Client: The target is the type III secretion chaperone SycN from Verrucomicrobiota.

Target sequence: MTDEIQTFGENIGIPGLAFNKHGVIHLSIENVGELFFETNENHLLIYLLKDYAHDTDSLLWKALNLSHTTTFDFNRLFNPILTENNFLGFLFRFNKNDLQLPDIYKALDQLKELHDLCKIP

Starting minibinder: QTRAALEALYRLAAASGEPSPYGDDDRFRSRLLLIPQPSEDGRREFRIFDANGDVLEDAVSIPETEEQQRELIRVLRRALRRQRAA

Co-folded model of the target and the binder:
């Protein structure tokens, strides 16, 4: 898992990408959002948060419905995540022992797609 | 698809630069996970977990009216603030 994260970092131009002492990597990406990798003993969480400001409340319900309808198409369970200060997003959970670099890239693509779908009226 | 996500990250990764050892942006530590679950009557329900993985609410239906939505939002926001205060 660490090698996959390090290779990912190199591929996106961030050599030495590593978890901090809390098991978190946080990338703040302009026009995309707040990307997180969070680890514990057994799992890696990958989640993307966006500041929807006043739209967060209305978009929350779309996000909940997507989590019920889109899981089959993505062939992976995911769930909404809501933080303080009106950030809303989606989260994928992986088993650290099974994670491969392509899984990271697919998750990022699916996270972006979920946010795009969430905004469609 | 993966290419589009990578291009966005690559284009802007320099803006966030190094992964911060700070882990101290507490805006994101107070959070709720909203886990979808099946129900017997086919309603779309979810379970709410806090940042510690504890269940705050079980079997909550997605609200159908704007007023019900606003009320549930108030509850969720209060729970988020309580996590921050703890």
């Amino acid at each position: 898992m660490t090698d996959e994260i390090q290779t990912f970092g190199e591929n996106i131009g961030i050599p030495g990408l590593a978890f901090n002492k809390h098991g978190v990597i946080h990338l703040s990406i302009e026009n995309v959002g707040e990307l997180f990798f969070e680890t514990n003993e057994n799992h890696l969480l990958i989640y993307l948060l966006k500041d929807y400001a006043h739209d967060t409340d209305s978009l929350l319900w779309k996000a909940l419905n997507l989590s019920h309808t889109t899981t089959f198409d993505f062939n992976r369970l995911f769930n909404p995540i809501l933080t303080e200060n009106n950030f809303l997003g989606f989260l994928f959970r992986f088993n650290k022992n099974d994670l491969q670099l392509p899984d990271i890239y697919k998750a990022l693509d699916q996270l972006k797609e979920l946010h795009d779908l969430c905004k469609i009226p | 698809q993966t290419r589009a996500a990578l291009e966005a990250l690559y284009r802007l990764a320099a803006a966030s630069g190094e992964p911060s050892p700070y882990g101290d942006d507490d805006r994101f530590r107070s959070r709720l996970l909203l886990i979808p679950q099946p129900s017997e009557d086919g309603r779309r329900e979810f379970r709410i977990f806090d940042a510690n993985g504890d269940v705050l609410e079980d079997a909550v239906s997605i609200p159908e009216t704007e007023e019900q939505q606003r009320e549930l939002i108030r509850v969720l926001r209060r729970a988020l603030r309580r996590q921050r205060a703890a």

Consultant: All structures and binding changes here are computational predictions, unconfirmed by measurement.

Client: Do L to N at position 33 and R to L at position 44 give the binder better affinity?

Consultant: No, predicted affinity is far poorer. On the binder's first strand, N33 trades a greasy contact with target I81 for a hydrogen bond to target N79. In the following loop, L44 still touches target H68 but cannot keep arginine's hydrogen bond to target N65. Either loss could matter.

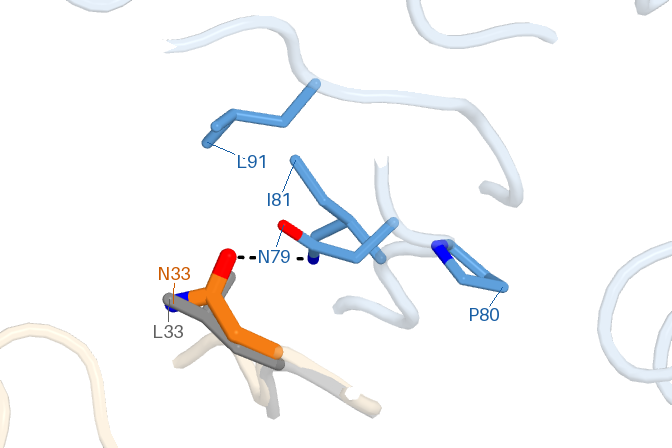
L to N at position 33 near target N79 and I81, with the old side chain gray, the new orange and target residues blue. Each close-up shows one of several predicted models, with close polar atoms joined by dashes; the text follows the consensus of the predictions, so the two can differ.

Client: Is binding worse or better with R to P at position 44 and F to I at position 46?

Consultant: Far worse, with no reliable complex predicted. Proline cannot donate the hydrogen bond to target N65, and isoleucine may fit poorly where F46, on the second strand, meets target L64.

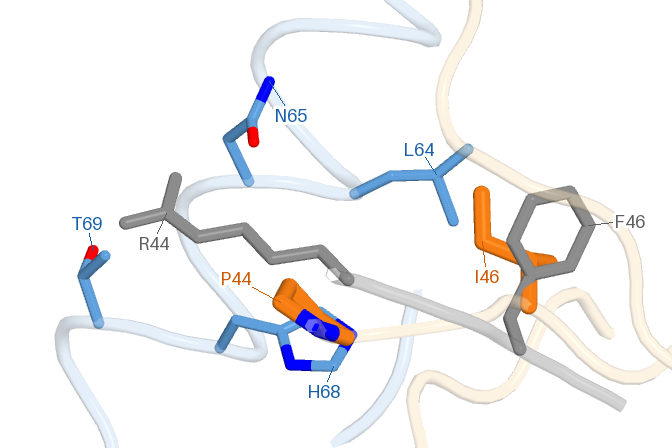
R to P at position 44 and F to I at position 46, overlaid on the baseline pose near target L64, N65 and H68.

Client: Is the binder improved by L to G at position 32 and L to K at position 80?

Consultant: It appears not; predicted binding worsens greatly and placement becomes uncertain. Binder L32 pairs backbone to backbone with target L82, which flexible glycine may destabilize. Lysine brings charge where L80, on the second helix, covers target L82 and T83.

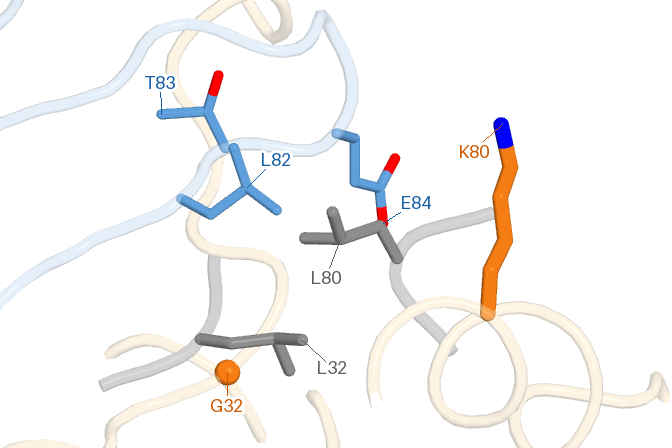
L to G at position 32 and L to K at position 80, beside target L82 and T83.

Client: Do L to F at position 34 and R to L at position 77 weaken the interaction?

Consultant: Yes, the predicted interaction weakens. On the first strand, F34 keeps leucine's contacts with target L64 and P80 and reaches L60. On the second helix, L77 touches target L82 but forfeits a salt bridge to target D57 and a hydrogen bond to N86, plausibly outweighing the added contact.

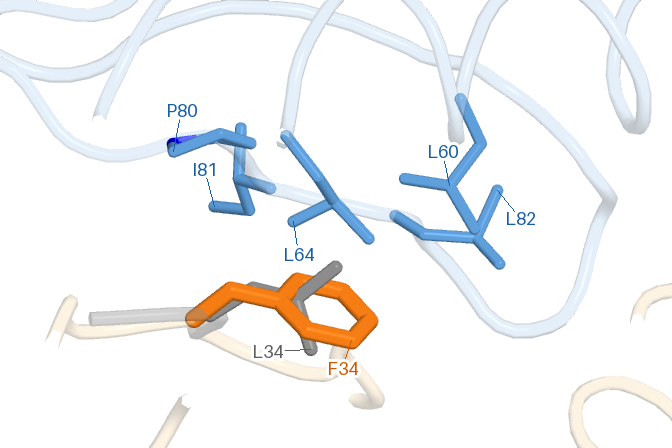
L to F at position 34, among target L60, L64 and P80.

Client: Does affinity rise with A to L at position 8, L to A at position 32 and L to Y at position 80?

Consultant: No, predicted affinity is far poorer. L8, on the first helix, reaches target V32 and L108, A32 retains the strand pairing, and Y80 hydrogen-bonds to the backbone of target L82 and T83. However, the binder shifts and its R31 loses a hydrogen bond to target Y47, so the new contacts may cost the overall fit.

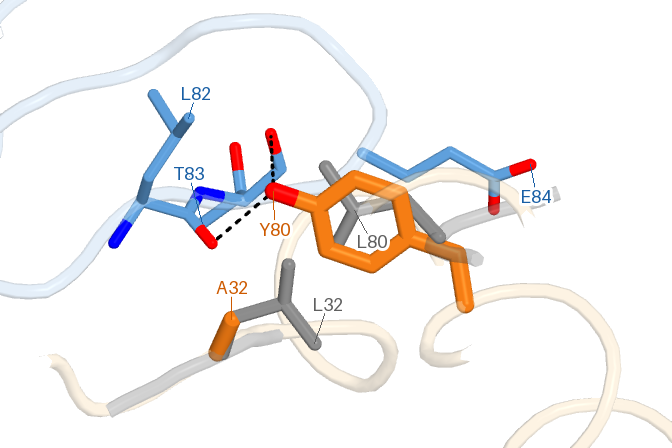
L to Y at position 80 and L to A at position 32, near target L82, T83 and E84.

Client: Is binding worse or better with Q to H at position 1, L to D at position 32 and F to V at position 46?

Consultant: Far worse, and the predicted docking is unreliable. Binder Q1 has no stable target contact to lose. Likelier causes are aspartate, a poor strand former, opposite target L82, and the smaller valine beside target L64.

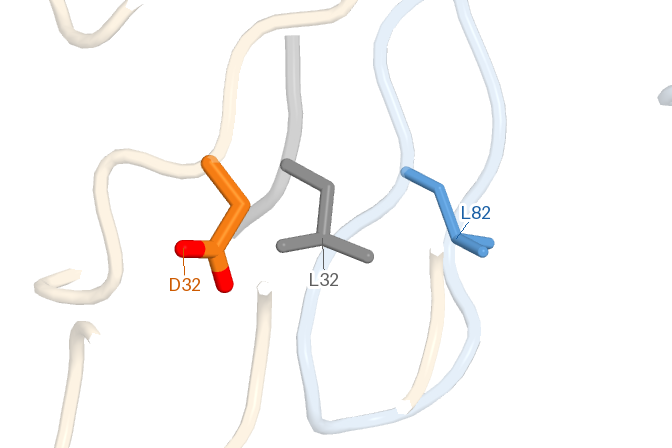
L to D at position 32, opposite target L82.

Client: Is the binder improved by A to G at position 13 and L to F at position 32?

Consultant: It appears not; predicted binding drops sharply, without a credible arrangement. Binder A13 makes no consistent target contact, but glycine could loosen the first helix. Phenylalanine may crowd the pairing with target L82.

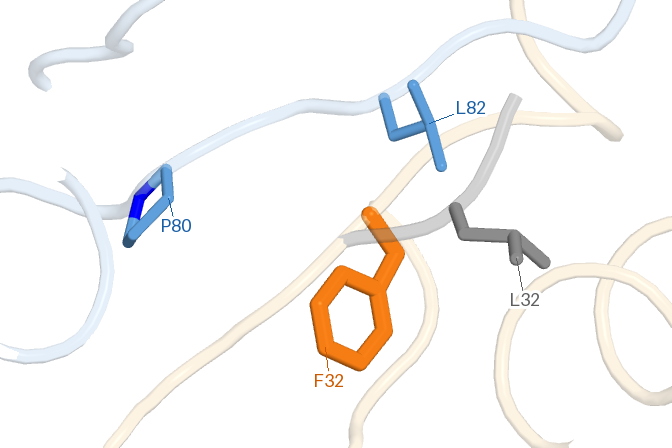
L to F at position 32, near target P80 and L82.

Client: Do R to H at position 27 and L to A at position 76 weaken the interaction?

Consultant: Yes, greatly in the prediction, which finds no dependable fit. The binder's loop residue R27 only grazes the target around N85. L76, on the second helix, rests against target L82, so shortening it may leave a gap.

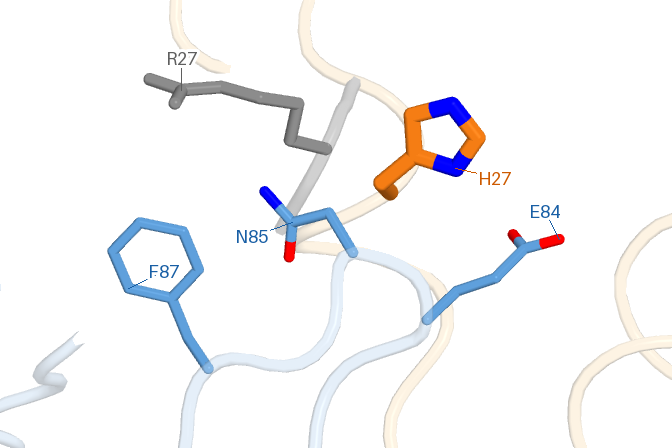
R to H at position 27, near target E84, N85 and F87.

Client: Do R to L at position 31 and I to G at position 62 give better affinity?

Consultant: No, predicted affinity is far poorer and the orientation unresolved. Leucine cannot replace the salt bridge to target E38 or the hydrogen bond to Y47 that R31 makes from the first strand. Glycine removes a loop side chain lying against target L64 and N65.

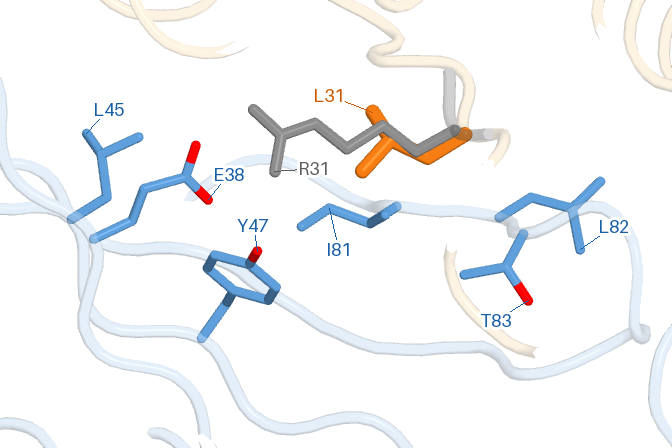
R to L at position 31, near target E38, Y47 and I81.

Client: Is binding worse or better with G to I at position 17, P to I at position 19 and P to H at position 36?

Consultant: Far worse, with no trustworthy complex predicted. Binder G17 and P19 contribute little contact but may shape their loop. P36, on the first strand, nestles against target S67, H68 and N79, where histidine may be too bulky.

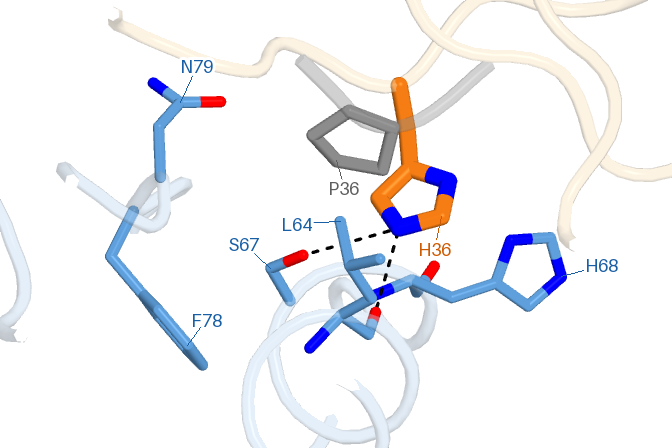
P to H at position 36, beside target S67, H68 and N79.

Client: Is the binder improved by F to Y at position 46 and L to I at position 76?

Consultant: It appears not; predicted binding worsens greatly, and placement is doubtful. Both mutations are conservative, but tyrosine adds a hydroxyl near the hydrophobic target L64, and isoleucine changes the shape facing target L82. These spots may demand a close fit.

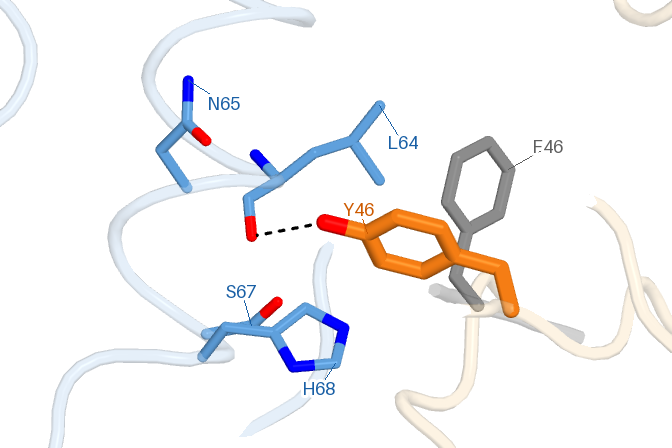
F to Y at position 46, near target L64 and H68.

Client: Do Q to N at position 1, R to K at position 31 and L to V at position 33 weaken the interaction?

Consultant: Yes, the predicted interaction weakens, and the binder shifts. Its N1 still makes no lasting contact. K31 touches target I81 and T83 but loses the bonds to E38 and Y47, suggesting that positive charge alone is insufficient. The shorter V33 merely brushes target I81.

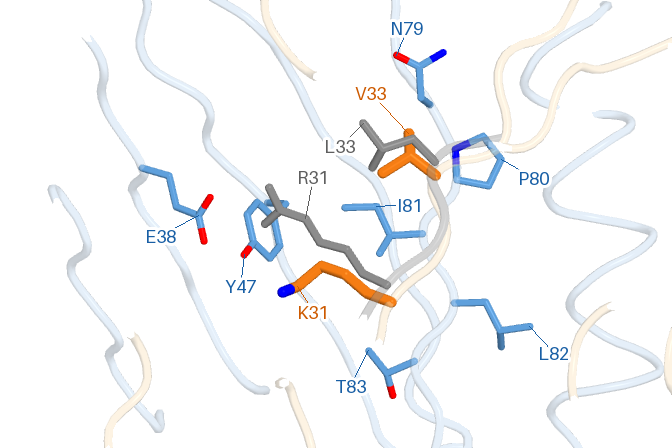
R to K at position 31 and L to V at position 33, near target E38, Y47 and I81.

Client: Does affinity rise with Q to K at position 1, R to Y at position 27 and L to V at position 32?

Consultant: No, predicted affinity is far poorer. Binder K1 skims target D109, Y27 leans on target N85, and V32 keeps the strand pairing. Binder F28 and P36 lose touch with target E34 and N79 respectively, but this hardly explains so large a drop.

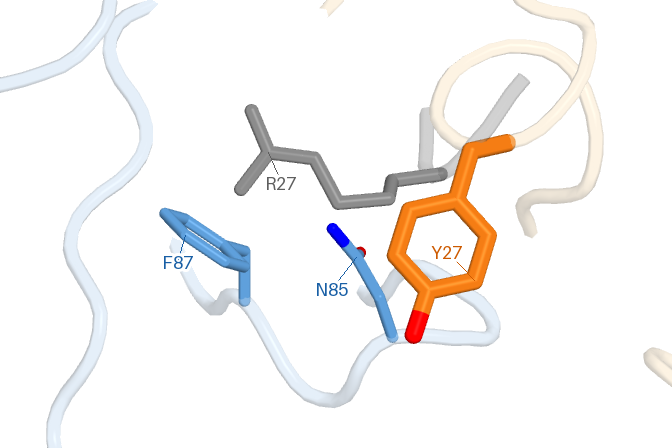
R to Y at position 27, near target N85 and F87.

Client: Is binding worse or better with D to Y at position 25 and I to L at position 73?

Consultant: Better, as predicted, so this candidate becomes the baseline. In the loop before the first strand, D25 only grazes target H26, whereas Y25 lies against target H22 and V24. On the second helix, L73 preserves the contacts with target D57 and W61. The ring's added surface may help, though neither mutation is tested alone.

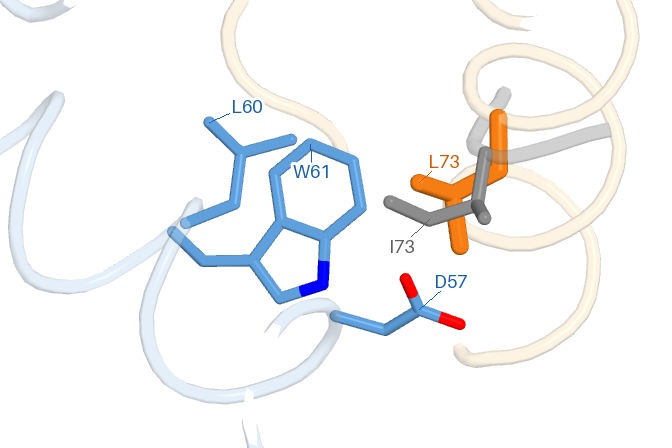
I to L at position 73, beside target D57 and W61.

Client: Is this new baseline improved by Y to I at position 10 and F to D at position 46?

Consultant: It appears not; predicted binding falls steeply, with no convincing complex. The first helix loses the ring covering target N11 and I12, and aspartate puts charge beside target L64, probably a poor match.

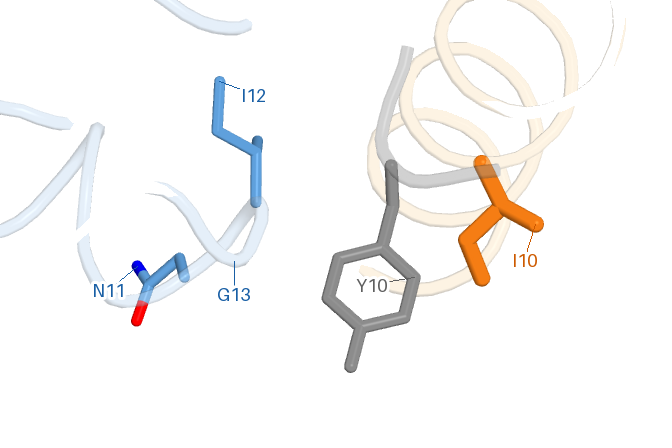
Y to I at position 10, overlaid on the baseline pose near target N11 and I12.

Client: Do A to T at position 5, S to Y at position 30 and L to F at position 34 weaken the interaction?

Consultant: No, the predicted interaction tightens, and all are kept. On the first helix, T5 adds a hydrogen bond to target D109 and contact with K112. The loop residue Y30 retains serine's backbone bond to target E84. F34 extends to target L60 and L82, apparently filling a hydrophobic patch. Its earlier failure may therefore reflect losing binder R77, though no candidate isolates either mutation.

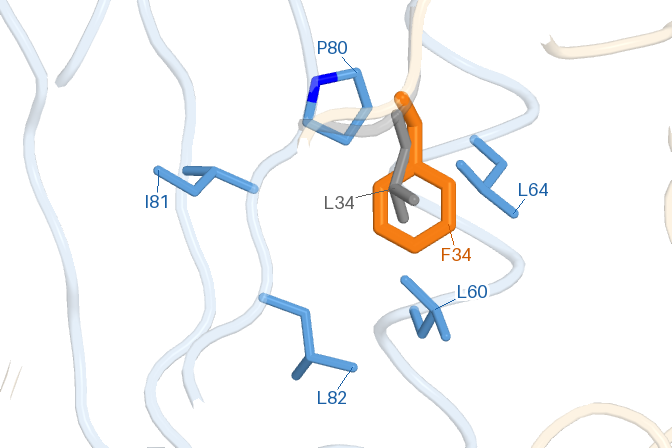
L to F at position 34, among target L60, L64, P80 and L82.

Client: Which design is best overall?

Consultant: That last candidate, carrying T5, Y25, Y30, F34 and L73. It is predicted to bind far better than the start, with a confidently modelled interface.

Final sequence: QTRATLEALYRLAAASGEPSPYGDYDRFRYRLLFIPQPSEDGRREFRIFDANGDVLEDAVSIPETEEQQRELLRVLRRALRRQRAA

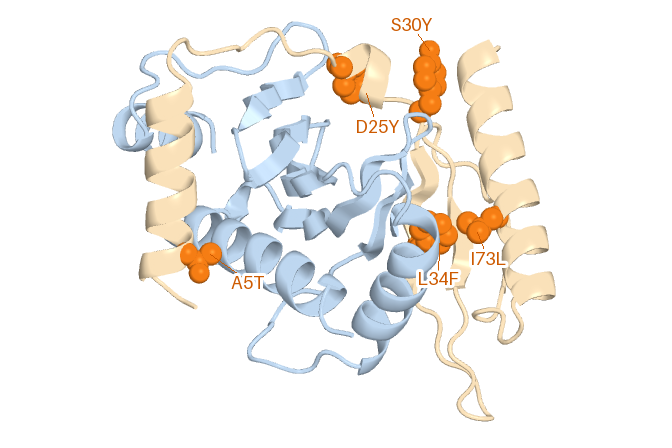
The final complex, with the target pale blue, the binder pale orange and mutated side chains as orange spheres.

Client: What does this target want from a binder?

Consultant: The predictions favor backbone pairing from binder positions 30, 32 and 34 to target E84, L82 and P80, flanked by close hydrophobic contacts. That means binder F28 against target F36, L49 and F87, F34 and F46 around target L64, L73 against target W61, and L80 over target L82. They also favor arginines at binder positions 31, 44 and 77, bonding to target E38, N65 and D57 respectively, and a first helix offering T5 to target D109 and Y10 to target I12.

Since mutations always come in groups, individual blame is uncertain. Still, the predictions argue against replacing those arginines, putting charge on hydrophobic patches, or altering binder L32, L33, F46 and L76, even conservatively.